Antibody Fv substitutions against a phage head-tail adaptor

The target was the phage head-tail adaptor from Mahella australiensis: MYWVVKAMDAIDAMIAATNNLIAENPSKISIHRTEYIEDENGGRKKVEITLPPFSGRLVPSAAKPQMVRDEAGGLVRASWTLIAPPEADIRVGSDVEDTFIVNGQTFKVVGVIYRKWHDQAYAIHAEAEVML

The starting Fv, numbered sequentially along its heavy (H:) and light (L:) chains, was: VH: DVQLQESGPSLVKPSQTLSLTCSVTGDSSDNYDWSWIRKFPGNRLEYMGYVLFERVTAYNPSLKSRISITRDTSKNQYYLDLNSVTTEDTATYYCANPSLDYWGQGTLVTVSA VL: DIVLTQSPATLSVTPGNSVSLSCRASQSVKNILHWYQQKSHESPRLLIKFANKLESGIPSRFSGSGSGTDFTLSINSVETEDFGMYFCQQQYNLISTFGGGTKLEIK

This is the structural model for those sequences.
């Protein structure tokens, strides 16, 4: 379908395009978040939570086609992109680690990129690396 | 910073397919989606269409089914194919992001027998 | 299609004077209306987005106003580098449209 005129703003149509793309091959994504926070005595405390799930689409990274071996000796692609709706809560940083599981493989978020129309996001591309 | 460069033939005969390439380089260039715009003689601008995520497209209905916009992510290039051209397709062709705040330099294509 | 009608088609002005350029839409585009400048042999340059938001790096003598169907680009104290074509563009629809342009020229 090459063009559909709807009574909707351009940003809403771009968000719909994201959701349609995800719906072609979706995965249920539950972010497991590990945070390090300061305790009462100035030490570090590890806090883990699992966020509410969202529908995303995990695709191989076209820019990084590198293969690695898993523990069983099989070849797997190291770098992936998680396509997510713009409202998804996905983080990267020195005191936070976001991970998720798809088909038995654990992935670590290593980058978060917002696709924007002007100042409004219509998709998130989270760069992820397979954890072995 | 993103840089755009249009390339392709400057002269095309009527009834042929006009094929143009937009090459995208620079920081974070793989994180943008792109569109095509053309400017006719007499300064009229026309938004031709765009591609999101390498495959989700929308086209100006005035071009009907003559237009195709595609992407090669391995080369970070975007393509415009316009079939069955006439002299009315003579224009300067630009690639740009969908927000139209980054534009290429433009390439003039003349359709003439 | 949302038609944008720009007036006047040509505007002659002596540098130092101020001008206003009009863009009228055939139906409401809310505030999703942008202004571009294009000089000969150059690509269009975004001046104003969302009717009244000045793009970074654009001189403050440029301003925009309006909403719905009637929009104005104002240039306070025109400078010699301001001569060229000016276009309005709506992005209320995914496939946007442009006005026919106003040529700003030296009087």
């Amino acid at each position: 379908m090459y063009w559909v005129v709807k009574a909707m703003d351009a940003i809403d149509a771009m968000i719909a395009a994201t959701n349609n793309l995800i719906a072609e091959n979706p995965s249920k994504i539950s972010i497991h978040r590990t945070e390090y926070i300061e305790d009462e005595n100035g030490g570090r405390k590890k806090v883990e939570i699992t966020l509410p799930p969202f529908s995303g689409r995990l695709v191989p990274s076209a820019a990084k086609p590198q293969m690695v071996r898993d523990e069983a000796g099989g070849l797997v692609r190291a770098s992936w992109t998680l396509i997510a709706p713009p409202e998804a809560d996905i983080r990267v940083g020195s005191d936070v680690e976001d991970t998720f599981i798809v088909n038995g493989q654990t992935f670590k978020v290593v980058g978060v990129i917002y696709r924007k129309w002007h100042d409004q996001a219509y998709a998130i591309h989270a760069e992820a690396e397979v954890m072995l | 910073d993103v840089q755009l460069q249009e390339s392709g033939p400057s002269l095309v005969k009527p009834s042929q397919t006009l094929s143009l390439t937009c090459s995208v380089t620079g920081d974070s260039s793989d994180n943008y989606d792109w569109s095509w715009i053309r400017k006719f003689p007499g300064n009229r601008l026309e938004y031709m269409g765009y591609v999101l995520f390498e495959r989700v497209t929308a086209y100006n209905p005035s071009l009907k089914s003559r237009i195709s916009i595609t992407r090669d992510t391995s080369k970070n290039q975007y393509y415009l194919d316009l079939n069955s051209v006439t002299t009315e397709d003579t224009a300067t062709y630009y690639c740009a992001n969908p927000s139209l705040d980054y534009w290429g330099q433009g390439t003039l294509v003349t359709v003439s027998a | 299609d949302i038609v944008l009608t720009q007036s006047p088609a040509t505007l002659s002005v002596t540098p130092g004077n101020s001008v206003s350029l009009s863009c009228r839409a055939s139906q409401s585009v809310k505030n999703i209306l942008h202004w571009y400048q294009q000089k000969s042999h150059e690509s269009p340059r975004l001046l104003i987005k969302f009717a009244n938001k000045l793009e970074s790096g654009i001189p403050s003598r440029f301003s925009g106003s309006g909403s719905g169907t009637d929009f104005t680009l104002s240039i306070n104290s025109v400078e010699t580098e301001d001569f060229g074509m000016y276009f309005c563009q709506q992005q209320y629809n995914l496939i946007s449209t442009f006005g026919g342009g106003t040529k700003l020229e030296i009087k």

All structures and binding effects here were computed, and none were measured.

1. The first design combined H:N31->R and H:D33->S in CDR-H1 with L:L94->F in CDR-L3. The starting Fv could not be placed reliably on the target, so the old residues had no known partners. The trio was predicted to produce looser binding, and the start remained the current lead. The variant's placement was also uncertain, leaving no contacts to explain the loss.

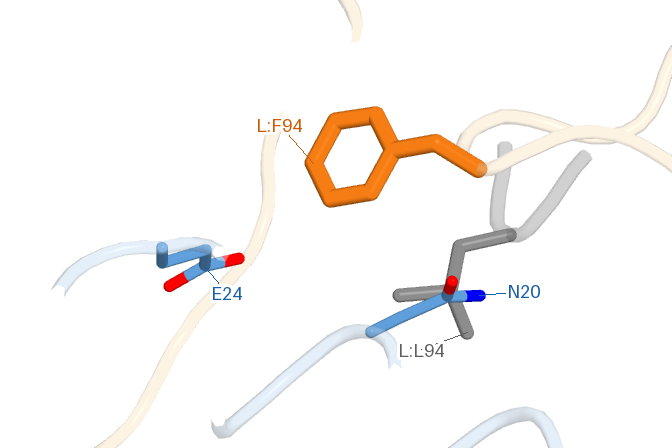
L:L94->F near target N20 and E24, with the old binder laid onto the new pose (old side chain gray, new orange, target residues blue). Throughout, dashed lines are the polar contacts of just the one model drawn; a bond that most other predictions lack is treated as absent in the text.

2. Next came H:N31->R alone, again with no known starting contacts. Its predicted effect was roughly affinity-neutral, and it was not kept. The arginine lay against target I113, and its backbone hydrogen-bonded to target R115. The loss in design 1 therefore probably involved the other substitutions.

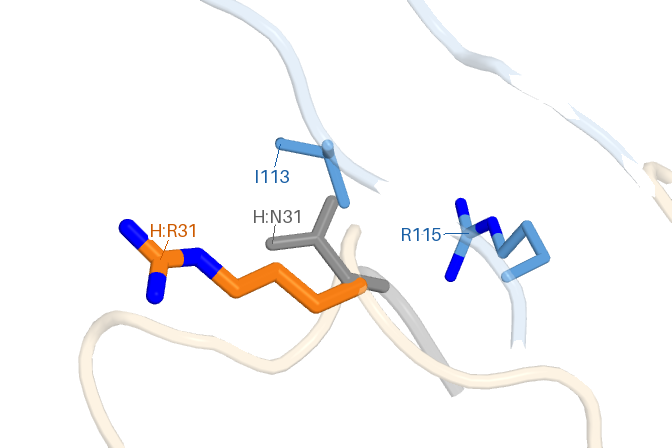
H:N31->R with target I113 and R115.

3. H:P98->I replaced a CDR-H3 proline whose contacts were likewise undefined. It was expected to improve binding greatly and became the current lead. The isoleucine only grazed target W117, which hardly explained so large a gain. Removing proline's backbone constraint may have let the loop adopt a better-fitting shape.

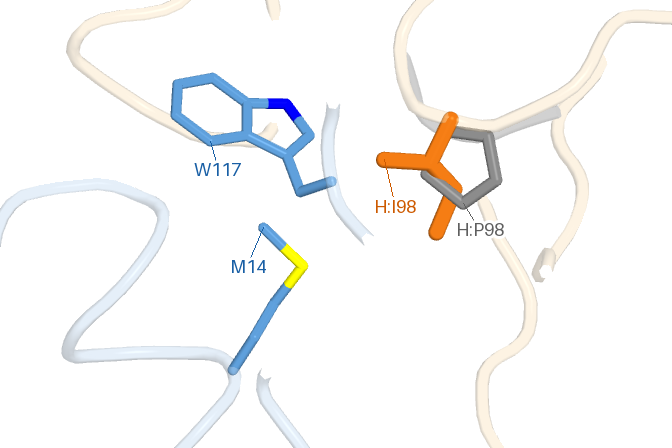
H:P98->I with target M14 and W117.

4. H:N31->D was paired with L:F50->M in CDR-L2. In the current lead, H:N31 hydrogen-bonded to the backbone of target Y114 and shared a backbone-to-backbone bond with K116, while L:F50 rested against target W117 and H118. The pair sharply weakened modelled binding and was dropped. The aspartate lost both bonds and touched target I113 instead. Methionine kept the phenylalanine's partners but may have suited their rings less well. Either substitution could have contributed.

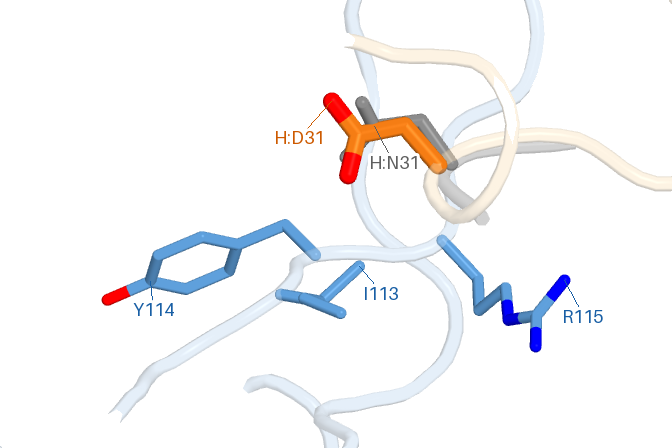
H:N31->D with target I113, Y114 and R115.

5. L:Q91->E altered a CDR-L3 glutamine that both touched and hydrogen-bonded to target W117. Compared with the current lead, it produced looser predicted binding and was discarded. Glutamate kept those contacts and added a bond to target H118, but H:N31 lost its bonds to Y114 and K116. Burying a charge beside the tryptophan may have cost more than the new bond returned.

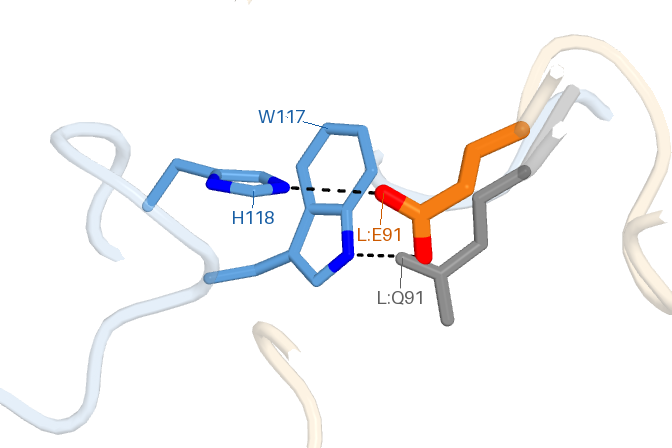
L:Q91->E with target W117 and H118.

6. H:N31->D was then tried alone, at the asparagine bonded to the backbone of target Y114 and K116. It was predicted to be affinity-reducing, so the current lead stayed. Aspartate barely reached K116, and both bonds vanished, plausibly because it lacks asparagine's hydrogen-bond-donating amide. The drop was smaller than in design 4, suggesting that L:F50->M had added a penalty there.

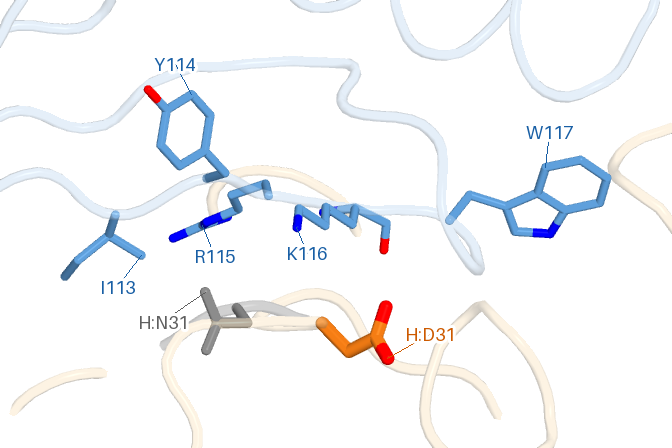
H:N31->D with target I113, Y114, R115, K116 and W117.

7. This design combined H:D30->F in CDR-H1 with L:Y92->I and L:N93->Q in CDR-L3. H:D30 had touched target I113 and bonded through its backbone to R115. L:Y92 had lain against target D9 and shared a backbone bond with A10, while L:N93 had no stable partner. The set was expected to improve binding and became the current lead. Phenylalanine kept the I113 contact, isoleucine kept the A10 bond, and glutamine brushed target A7, M8 and A10. A nonpolar ring may have suited I113 better than a carboxylate, but no substitution was tested alone.

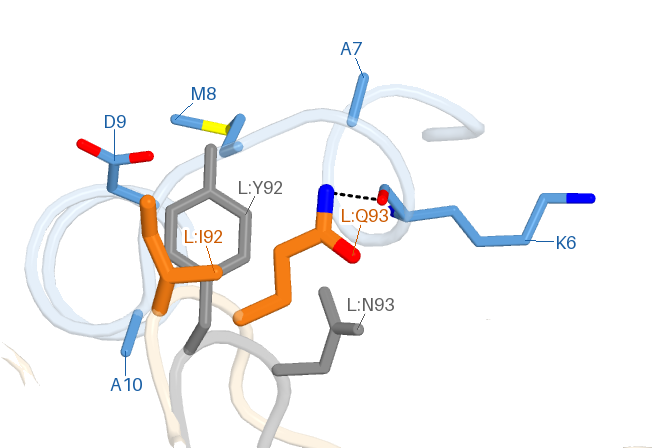
L:Y92->I and L:N93->Q with target K6, A7, M8, D9 and A10.

8. H:S99->D and H:D101->Y both changed CDR-H3. The serine had sat against target W117 and H118, and the aspartate had hydrogen-bonded to H118. Together they greatly weakened computed binding and were not kept. The Fv moved to a different pose, with H:D99 forming a salt bridge to target R115 and a hydrogen bond to H125, and H:Y101 touching S61 and bonding to E127. These contacts apparently could not replace the hold on W117 and H118.

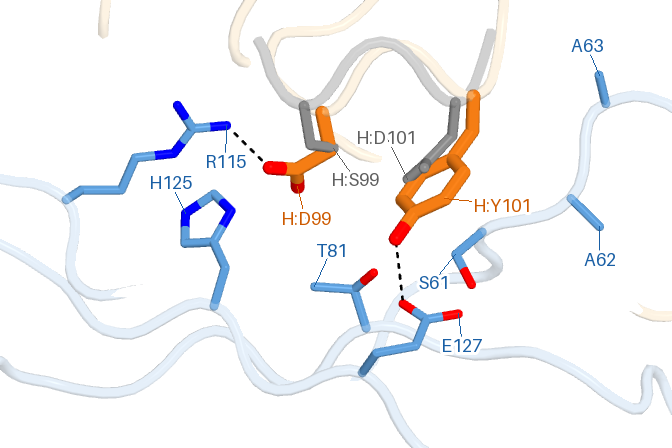
H:S99->D and H:D101->Y with target S61, A62, A63, T81, R115, H125 and E127, the old binder laid onto the new pose.

9. H:N31->D returned, now with H:F53->H in CDR-H2. The asparagine still bonded to target Y114 and K116, and the phenylalanine nestled among target A17, T18, L21, R115, Y122 and A123. The pair produced tighter predicted binding and became the current lead. Histidine stayed against T18 and L21 while adding hydrogen bonds to target T18 and H125. H:D31 traded its bonds for contact with I113, and H:F30 shifted from I113 to A63. Since H:N31->D alone had hurt an earlier lead, the histidine was the likelier source of the gain, perhaps by satisfying the pocket's polar groups, though it was never isolated.

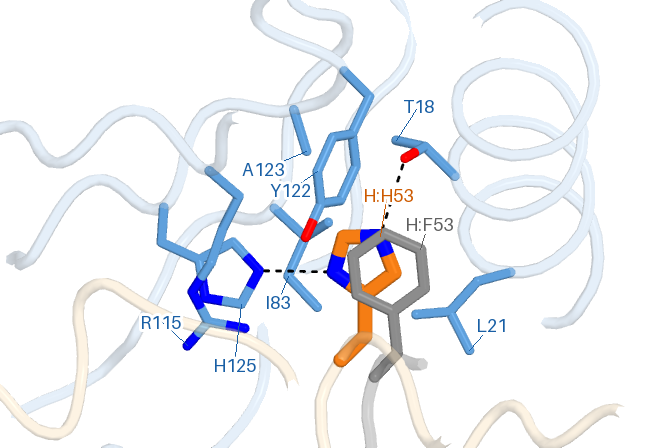
H:F53->H with target T18, L21, I83, R115, Y122, A123 and H125.

10. H:D33->N neutralized a CDR-H1 aspartate that formed a salt bridge with target R115 and a hydrogen bond with Y122. The prediction was strongly affinity-reducing, and the current lead stood. Asparagine kept only the Y122 bond. H:E54 also lost its salt bridge to R115, and H:H53 its bond to target H125. With the size almost unchanged, the negative charge appeared to be what held this network together.

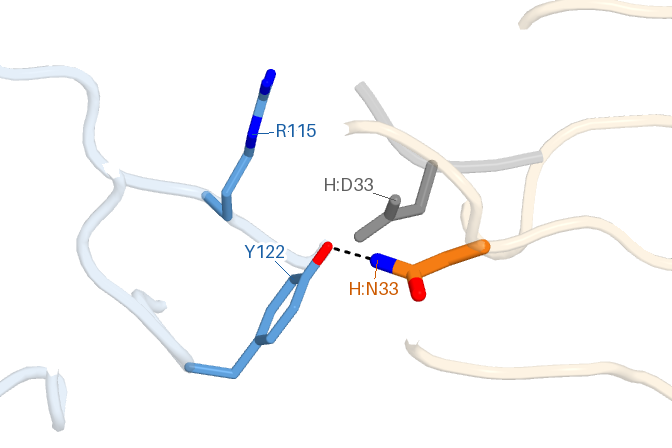
H:D33->N with target R115 and Y122.

11. H:H53->V and H:S99->T were combined with L:K30->Y in CDR-L1. The histidine had bonded to target T18 and H125, the serine to the backbone of H118, and the lysine had formed a salt bridge with D9. The set was expected to weaken binding severely and was dropped. No dependable pose emerged. Valine's side chain cannot hydrogen-bond and tyrosine lacks lysine's charge, so several polar anchors may have gone at once, but the blame could not be divided.

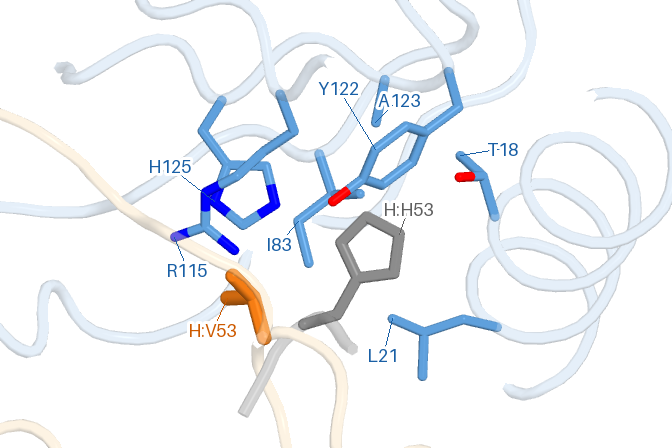
H:H53->V with target T18, L21, I83, R115, Y122, A123 and H125, the variant laid onto the earlier design's pose.

12. L:F50->S replaced the ring lying against target W117 and H118. It greatly weakened modelled binding and was discarded. Serine made no lasting contact, L:K49 lost its contact with H118, and L:Q91 switched its hydrogen bond from W117 to H118. Taken with the methionine in design 4, this suggested that the site preferred a broad aromatic face.

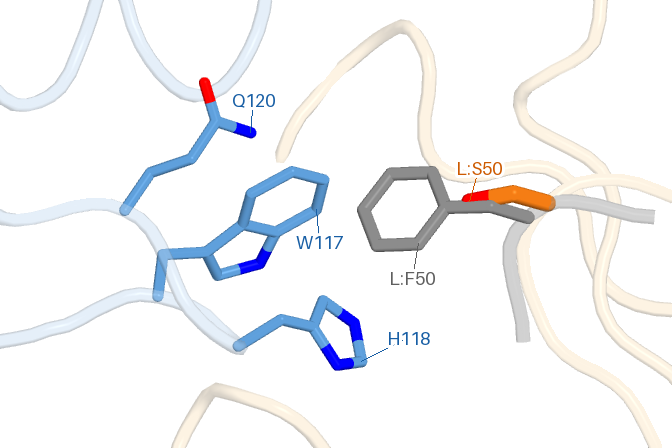
L:F50->S with target W117, H118 and Q120.

13. H:F30->Y was paired with H:L52->Y in CDR-H2. The phenylalanine had covered target A62 and A63 and bonded through its backbone to R115, while the leucine had touched M14. Predicted binding was far looser, and the current lead stayed. H:Y30 lost A62, and H:Y52 left M14 for target A17 and Y122. Framework H:R71 also came close to target R115. The bulkier residues may have shifted the loops and brought these like charges together.

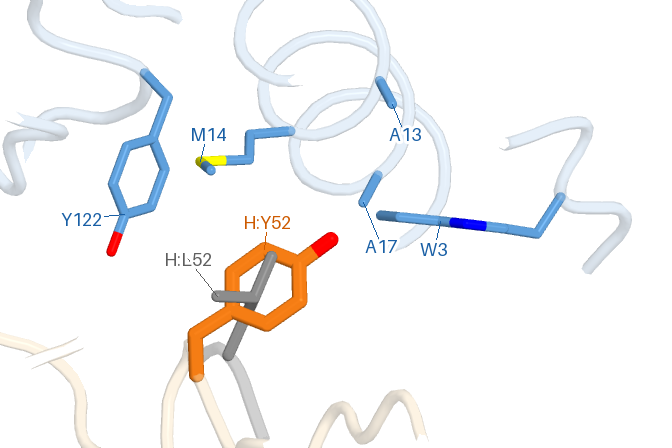
H:L52->Y with target W3, A13, M14, A17 and Y122.

14. H:F30->S, H:H53->F and H:E54->Y were made together. The old residues had respectively covered target A62 and A63, bonded to T18 and H125, and formed a salt bridge with R115. The combination was predicted to be strongly affinity-reducing and was not kept. Serine only skimmed target Y114 and R115. The two new rings made broad contact, both reaching target L21 and I83, but the hydrogen bonds and salt bridge were gone, and H:R71 again approached R115. Added nonpolar contact apparently did not offset these losses, though no single substitution could be blamed.

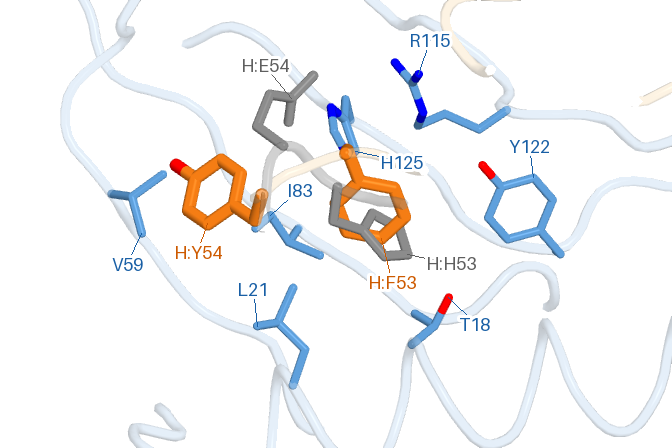
H:H53->F and H:E54->Y with target T18, L21, V59, I83, R115, Y122 and H125.

The best overall was design 9, carrying H:D30->F, H:N31->D, H:F53->H, H:P98->I, L:Y92->I and L:N93->Q. It had a confidently modelled interface and far better predicted binding than the start. Its sequence was: VH: DVQLQESGPSLVKPSQTLSLTCSVTGDSSFDYDWSWIRKFPGNRLEYMGYVLHERVTAYNPSLKSRISITRDTSKNQYYLDLNSVTTEDTATYYCANISLDYWGQGTLVTVSA VL: DIVLTQSPATLSVTPGNSVSLSCRASQSVKNILHWYQQKSHESPRLLIKFANKLESGIPSRFSGSGSGTDFTLSINSVETEDFGMYFCQQQIQLISTFGGGTKLEIK

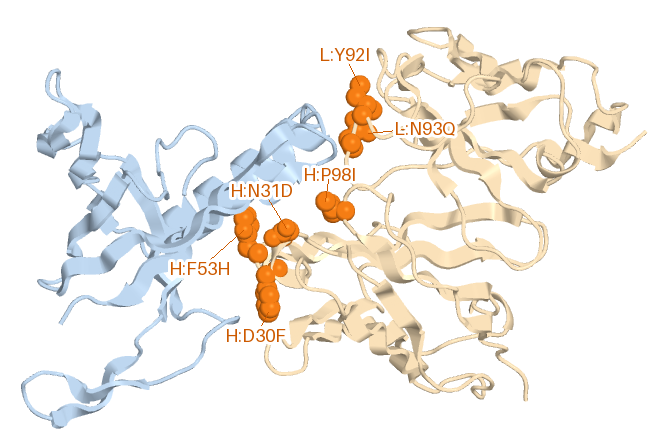
The whole final complex, with the target pale blue, the binder pale orange and side chains that differ from the start as orange spheres.

The predictions favored a binder that held two main features of this target. Target R115 called for negative charge, supplied by H:D33 and H:E54, with the clearest evidence at H:D33. Target W117 and H118 favored aromatic L:F50, neutral L:Q91 and isoleucine over proline at H:98, with small, polar H:S99 bonding alongside.

With less certainty, since these positions changed only in groups, the models favored a hydrogen-bonding ring at H:53 for target T18 and H125, nonpolar H:F30 and H:L52 for the A62/A63 patch and M14, and positive L:K30 opposite D9. They argued against neutralizing H:D33, shrinking L:F50, charging L:Q91, or trading the polar CDR-H2 contacts for nonpolar bulk.